# Nanobody variants against a YCII-related domain-containing protein

The target is a YCII-related domain-containing protein from Actinomycetes: MPFFAVHYTYSEATVPGRDTHRPRHRAWLADQLTAGALVTSGPYTDGSGALLLFRAESAEELRALLADDPFAREQLIDAVRIDEWLPVLGAFTD

Our starting nanobody, numbered sequentially along the chain like the target, is: AVQLQASGGGFVQPGGSLRLSCAASGFTKPPNRMGWFRQAPGKEREFVSAIRINDGSTYYADSVKGRFTISRDNSKNTVYLQMNSLRAEDTATYYCAAMLLPFEVRAESFEYWGQGTQVTVSS

Backbone model:
């Protein structure tokens, strides 16, 4: 099952909305982690966005899943990029 | 069920104007972007214009920049394409499209498509 690096881009304008909806966003992330779809996630330290590492059958399946993120549903993400990713060294290489 | 209803096409002389409308229904939340693509017979579908629903940011293909204007009315879930200074090469079926997430503005990113409306520019 392929890995995908998902990049969210945020702006300052969405800080209040993201603060309000963060509990639901984190609950959704925890559900994806328990289901085995999410591998890990976290915001960039400068506040410009977040990295979410997923496993999915395809980018299309992953796009459908990401549409349910509370941040996506509330229009709090400025841009999304999905890159298929191949672990070469370190974790997840076996 | 999500539906995109495009309207406003027709016959117009070169230099004329038309205004297209695309009404969206069936969305539980507003799409992130809506836009227009067009396809002439024997040609590939091409991007025309898009608008980000929440902030009104606009995107235009180089071939229409300065002549076409996209706008939105969020109270009606409708986007408009004002087409001015029309040329013969603008003749095509114009398709309205929508995407839920803010991916790059290209055809593969749009999940929902309307049936299209014909625009014919001829002397």

Every structure and every change in binding here is computed, and none is confirmed by measurement.

## CDR3 and the target's strand

We begin in the binder's CDR3 loop, with Pro102 to Gly. The proline rests against the target's Ile77, Asp78, Ala79 and Val80, where a loop runs into a strand, and its backbone hydrogen-bonds to that of Val80. Predicted binding under this mutation is impaired, so we keep the starting design. The glycine variant cannot be placed reliably on the target. Glycine removes the ring and frees the backbone, and either change could unsettle the pairing with the strand.

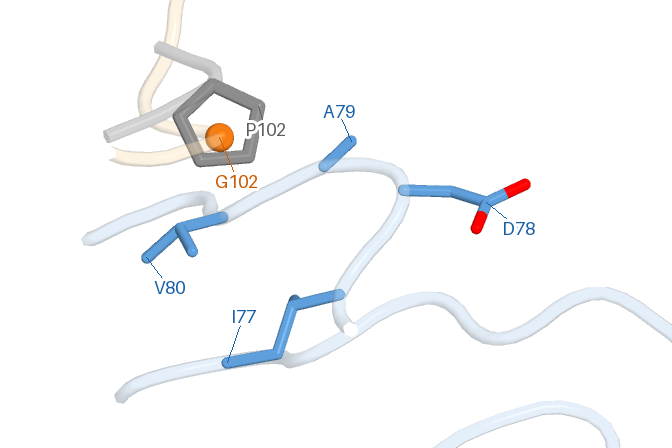
Binder Pro102 to Gly, with the old side chain in gray, the new residue in orange, and the target's Ile77, Asp78, Ala79 and Val80 in blue. Here and below, any dashes link polar atoms that lie close in one sampled model; the text follows the consensus of the predictions, so the two can differ.

Now take Pro102 to Met, which puts a long, flexible side chain where the ring meets that same stretch of target. When it is applied, contact with the target is expected to weaken, and the starting design stays. Again we have no trustworthy bound structure, but it appears that being hydrophobic is not enough to stand in for proline.

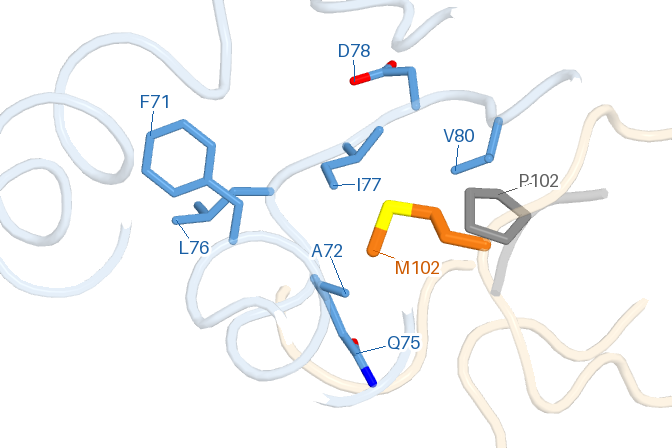
Binder Pro102 to Met, among target residues including Phe71, Gln75, Ile77, Asp78 and Val80.

What about an aromatic ring facing the target's Ile77 through Val80? For the binder carrying Pro102 to Tyr, the modelled association is disfavored relative to the starting design, which we retain. Its position on the target is too uncertain to give us contacts. One reading is that this site suits proline's compact shape and constrained backbone.

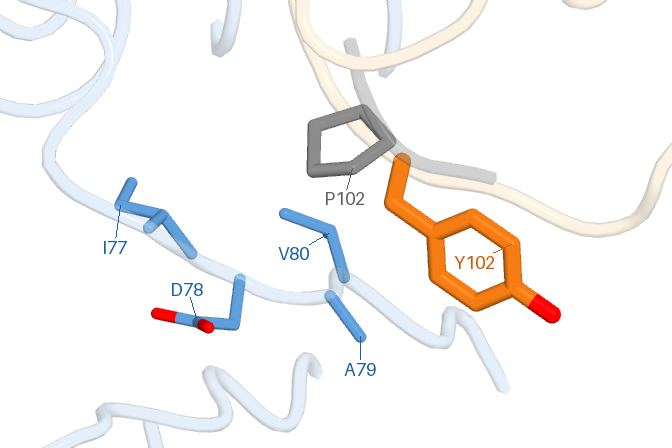
Binder Pro102 to Tyr, with the target's Ile77 through Val80.

Move one residue along, to Phe103 to Val. The phenylalanine lies against the target's Arg63, Val80 and Ile82. In the prediction, this mutation seems to help a great deal, and it gives us a new best design so far. Valine keeps only the contact with Val80, but look elsewhere: the binder's Lys29 and Leu100 now meet the target's Ala67, and binder Thr28 gains a backbone hydrogen bond to target Arg73. The bulky ring may have been keeping the rest of the binder from settling against the helical surface.

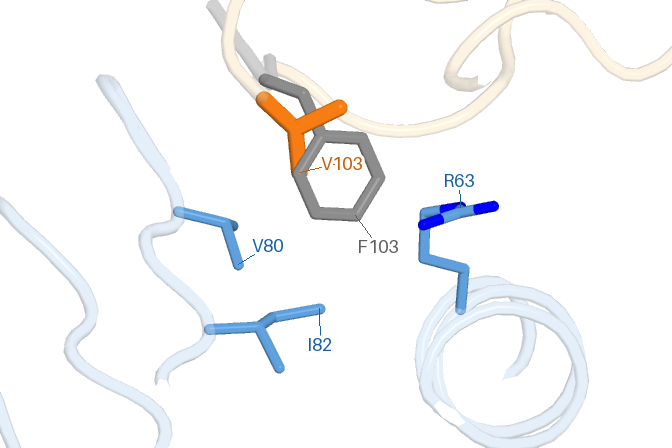
Binder Phe103 to Val, with the target's Arg63, Val80 and Ile82.

## Around the target's Arg63, Gln75 and Val80

With Val103 in place, the next candidate combines Pro31 to Ile in CDR1 with Glu111 to Asp in CDR3. The proline only grazes the target's Gln75, and the glutamate only grazes its Arg63. Introducing the pair raises the predicted affinity, and we carry both forward.

Ile31 remains marginal, while Asp111 forms a salt bridge with target Arg63, despite lying near the negative charge of target Glu60. The binder's Arg52 gains a hydrogen bond to the backbone of target Ile77, and its Pro30 loses a backbone hydrogen bond to target Gln75. The salt bridge is a tempting explanation, but we cannot divide the credit between mutations made together.

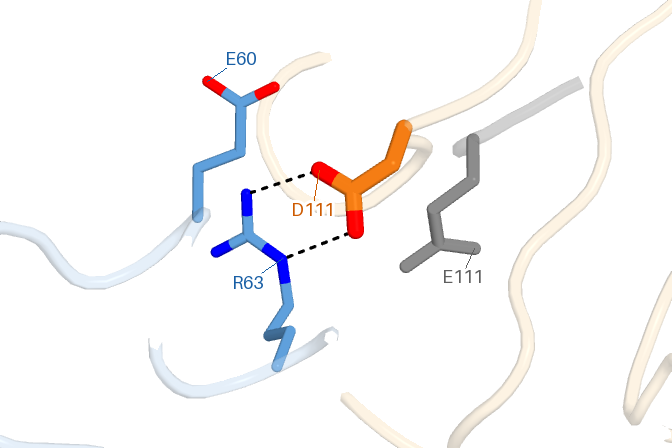
Binder Glu111 to Asp, with the target's Glu60 and Arg63.

Here is a charge reversal, Glu104 to Lys, at a CDR3 residue that just brushes the target's Val80. Computed binding under this mutation is essentially preserved, and we stay with glutamate. Lysine brushes Val80 just as lightly, so probably neither charge has a partner that matters.

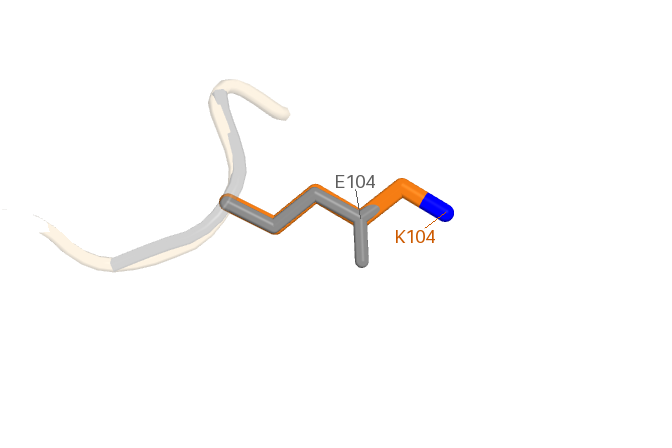
Binder Glu104 to Lys, with no target residue near enough to be drawn.

Next we pair Asn54 to Gly with Pro102 to Ala. The asparagine, in CDR2, leans on the target's Gln75, and the proline covers its Ile77 through Val80. When both are applied, the modelled contact should weaken, so neither is kept. Gly54 has no consistent partner. Ala102 retains the backbone hydrogen bond with target Val80, but its packing shrinks to Ala79. Both sites give up contact, and either could account for the loss.

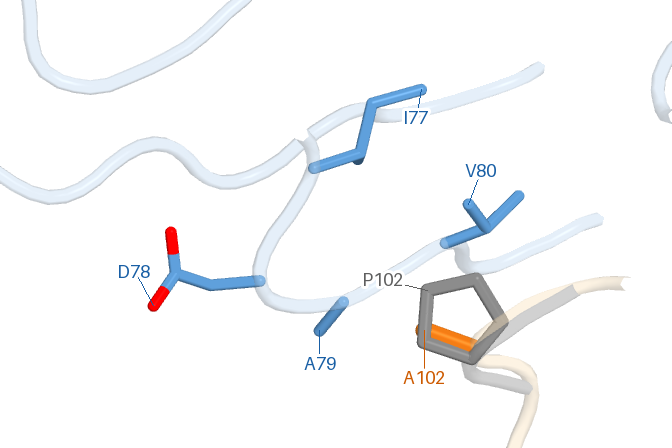
Binder Pro102 to Ala, with the target's Ile77 through Val80.

Consider Pro102 to Phe on its own, which offers a broad, nonpolar ring to the strand where proline sits. For this candidate, the predicted association is strongly disfavored relative to the best design so far, and proline stays. No dependable binding arrangement emerges. As with tyrosine, I would infer that extra surface cannot make up for proline's fit and rigidity.

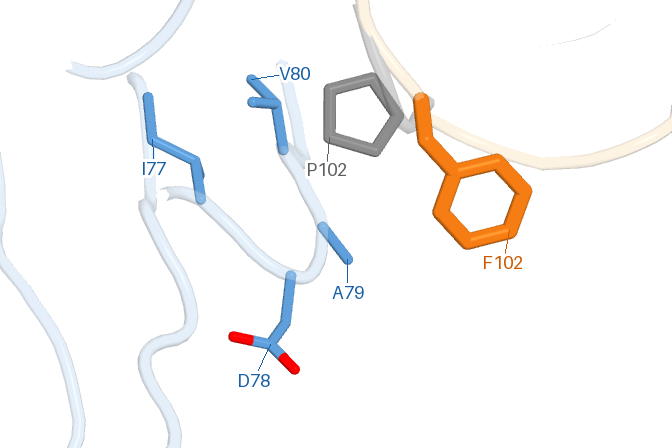
Binder Pro102 to Phe, beside the target's Ile77, Asp78, Ala79 and Val80.

Further along CDR3 comes Ser109 to Asn, where the serine makes only glancing contact with the target's Arg63. The prediction here is improved binding, and Asn109 joins the best design so far. Yet asparagine also scarcely reaches Arg63, so the contacts do not explain the gain. An effect on the loop's shape is possible, but that is conjecture.

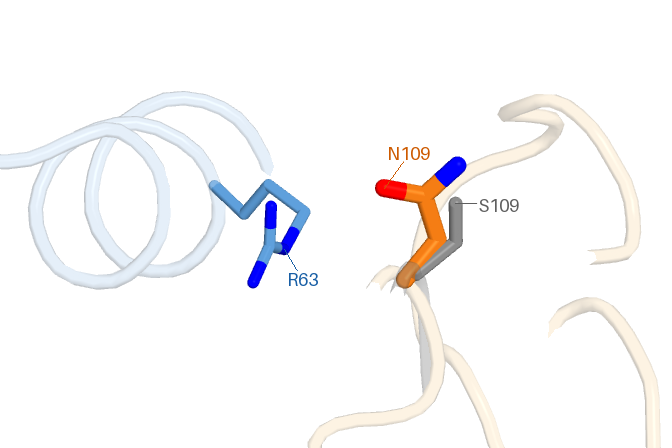
Binder Ser109 to Asn, with the target's Arg63.

Over in CDR1, Asn32 to Tyr replaces a residue that hydrogen-bonds to the target's Gln75. The mutation seems to do little to computed binding, and we keep asparagine. Tyrosine rests against Gln75, while the binder's Asn54 takes up a hydrogen bond to it. Meanwhile, the hydrogen bonds from binder Thr28 to target Arg73 and from binder Arg52 to target Asp78 disappear. The gains and losses may roughly cancel.

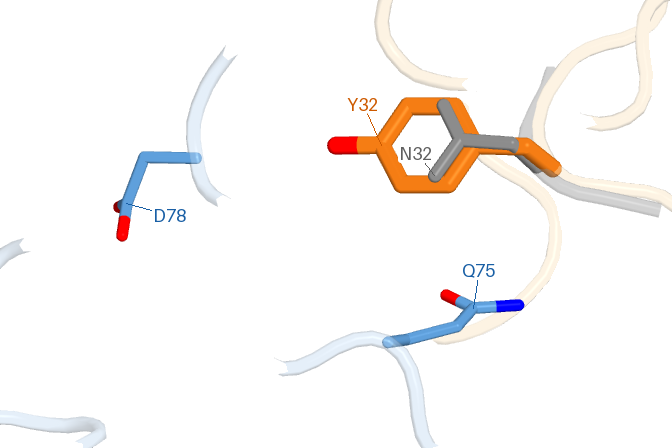
Binder Asn32 to Tyr, with the target's Gln75 and Asp78.

Now Pro102 to Leu, a branched aliphatic side chain in place of the ring that spans the target's Ile77 through Val80. Introducing it sharply lowers the predicted affinity, and we set it aside. Leucine keeps the backbone bond with Val80 but packs only against Asp78. The binder's Arg52 trades its hydrogen bond to that aspartate's backbone for a salt bridge, and binder Thr28 loses its bond to target Arg73. Backbone pairing alone appears insufficient without proline's broader fit.

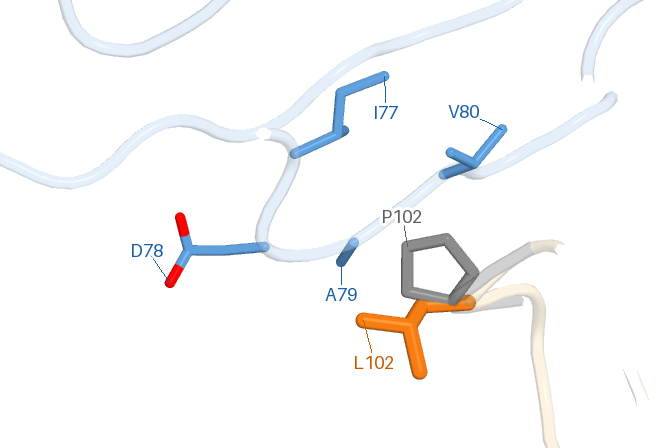
Binder Pro102 to Leu, with the target's Ile77 through Val80.

## The target's helical surface and neighboring residues

Glu108 to Lys reverses a charge in CDR3, at a residue whose backbone hydrogen-bonds to the target's Arg63. Predicted binding under this mutation is about the same, so Glu108 remains. Lysine makes the same bond. That is probably the explanation, since a contact made through the main chain can survive a very different side chain.

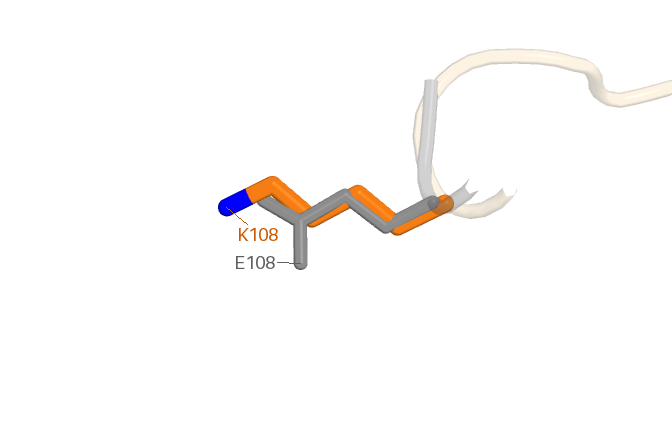
Binder Glu108 to Lys, with no target residue close enough to show.

In CDR1 we have Thr28 to Gln, where the threonine's backbone bonds to the target's Arg73. When this is applied, contact with the target is expected to persist at about the same strength, and threonine stays. Gln28 loses the bond and only skims Arg73, while binder Val103 picks up contact with target Arg63. Either that compensates, or the bond contributes little.

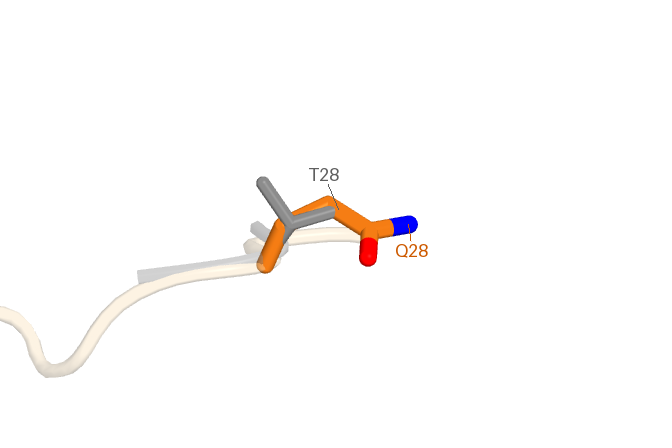
Binder Thr28 to Gln, with no target residue within drawing range.

Asn54 to Asp puts a negative charge on the CDR2 residue that lies against the target's Gln75. For this candidate, the computed association is on par with the best design so far, which is unchanged. Aspartate lies against Gln75 too. The two side chains are similar in shape, and a neutral partner may care little about the charge.

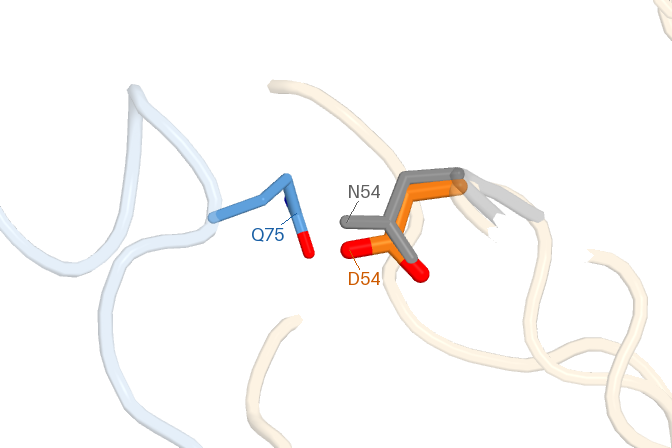
Binder Asn54 to Asp, with the target's Gln75.

Now a double mutation, Ile31 to Ser with Leu100 to Ile. Ile31 hardly meets the target's Gln75, while Leu100 sits against its helical Ala67. The prediction for the pair is severely impaired binding, and neither goes forward.

Each new residue keeps much the same contact as the old. Elsewhere, binder Pro30 comes away from target Arg73, binder Val103 reaches target Arg63, and binder Asp111 is no longer close to target Glu60. These shifts do not readily explain so large a loss. A polar residue at 31 or branching nearer the backbone at 100 might reshape a loop, but we cannot tell which mutation is responsible.

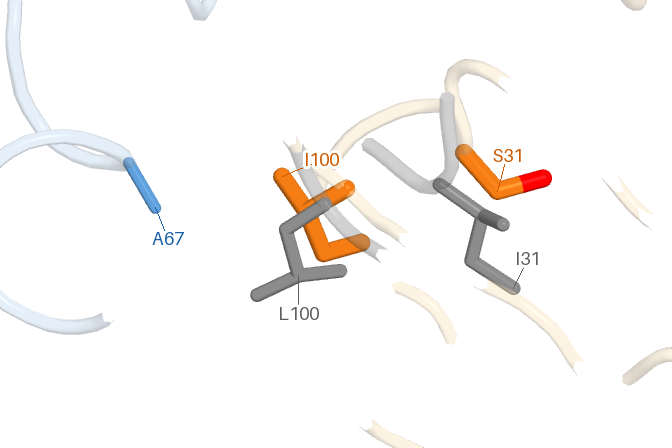
Binder Leu100 to Ile and Ile31 to Ser, with the target's Ala67.

Asp111 to Tyr changes the residue that both pairs with the target's Arg63 and sits near the like charge of its Glu60. The mutation seems to hurt predicted binding badly, so we keep aspartate. Tyrosine lies against Glu60, and both the repulsion and the salt bridge are gone. This suggests that the attraction to Arg63 outweighs the cost of being near Glu60, although tyrosine's bulk could also contribute.

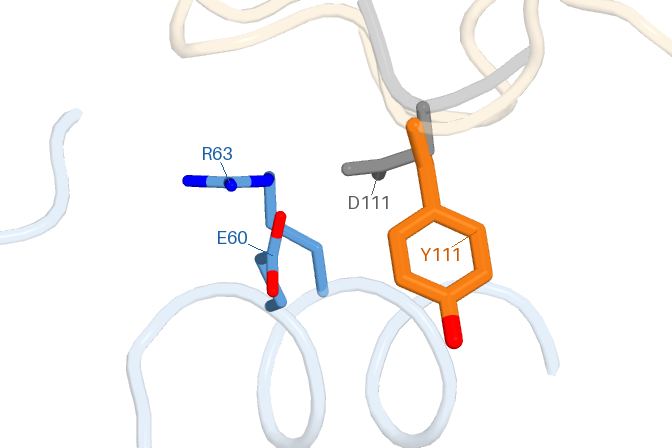
Binder Asp111 to Tyr, with the target's Glu60 and Arg63.

Take Pro102 to His together with Asp111 to Ile, altering both the ring on the target's strand and the partner of its Arg63. Introducing them greatly lowers the modelled affinity, and both are dropped. We get no reliable picture of the complex. Losing proline's fit and the acidic charge would match what we have seen at each position, but this candidate does not separate the effects.

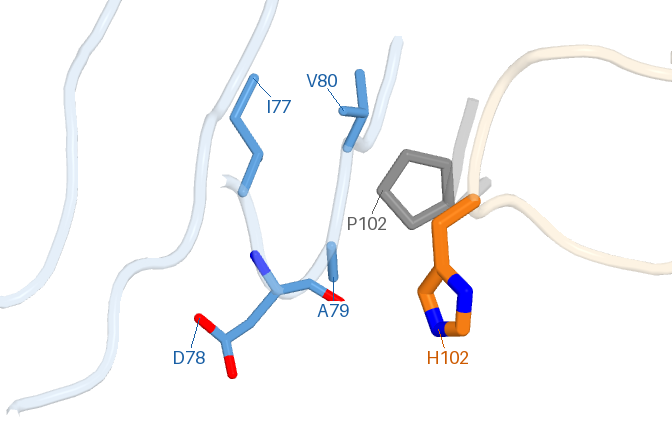
Binder Pro102 to His, with the target's Ile77 through Val80.

Back in CDR2, Arg52 to Lys keeps the positive charge on a residue that hydrogen-bonds to the backbone of the target's Asp78. Predicted binding under this mutation is roughly preserved, and arginine stays. Lysine finds no lasting contact, binder Thr28 loses its bond to target Arg73, and binder Val103 gains contact with target Arg63. The arginine's hydrogen bond therefore looks dispensable, or at least easily offset.

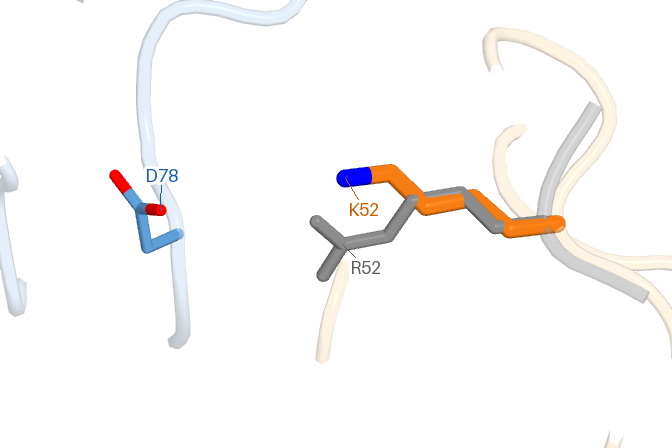
Binder Arg52 to Lys, with the target's Asp78.

## The whole interface

The best design overall carries Pro31 to Ile, Phe103 to Val, Ser109 to Asn and Glu111 to Asp. It is predicted to bind far better than the start, and its interface is modelled with confidence.

Here is its sequence: AVQLQASGGGFVQPGGSLRLSCAASGFTKPINRMGWFRQAPGKEREFVSAIRINDGSTYYADSVKGRFTISRDNSKNTVYLQMNSLRAEDTATYYCAAMLLPVEVRAENFDYWGQGTQVTVSS

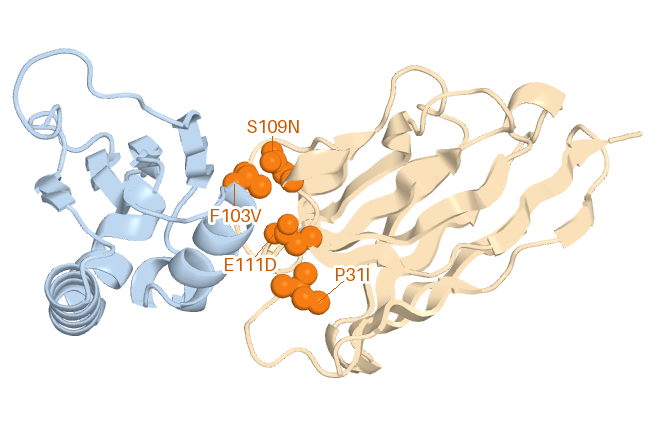
The whole final complex, with the target in pale blue, the binder in pale orange, and the side chains that differ from the start as orange spheres.

So what does this target want? The predictions favor a nonpolar run in the binder's CDR3. Leu100 and Leu101 cover the target's helix around Ala67, Pro102 fits along its Ile77 through Val80 with a backbone hydrogen bond to the strand, and a compact valine at 103 meets its Val80. They also favor a short acidic side chain at binder position 111, facing target Arg63, and asparagine over serine at 109, for reasons the contacts leave open. Isoleucine at 31 belongs to the favored design, but is never tested alone.

Around that core, the binder's Lys29 forms a salt bridge with target Asp68, and its Pro30 rests on target Arg73. Like Leu101, these are never mutated, so their importance is inferred from the structure. The single substitutions tried at binder positions 28, 32, 52, 54, 104 and 108 make little predicted difference.

The predictions argue against replacing Pro102, against phenylalanine at 103, against trading the charge at 111 for a bulky neutral group, and against combining Ser31 with Ile100. They favor a compact, constrained loop on the target's strand, supported by a salt bridge to its helix.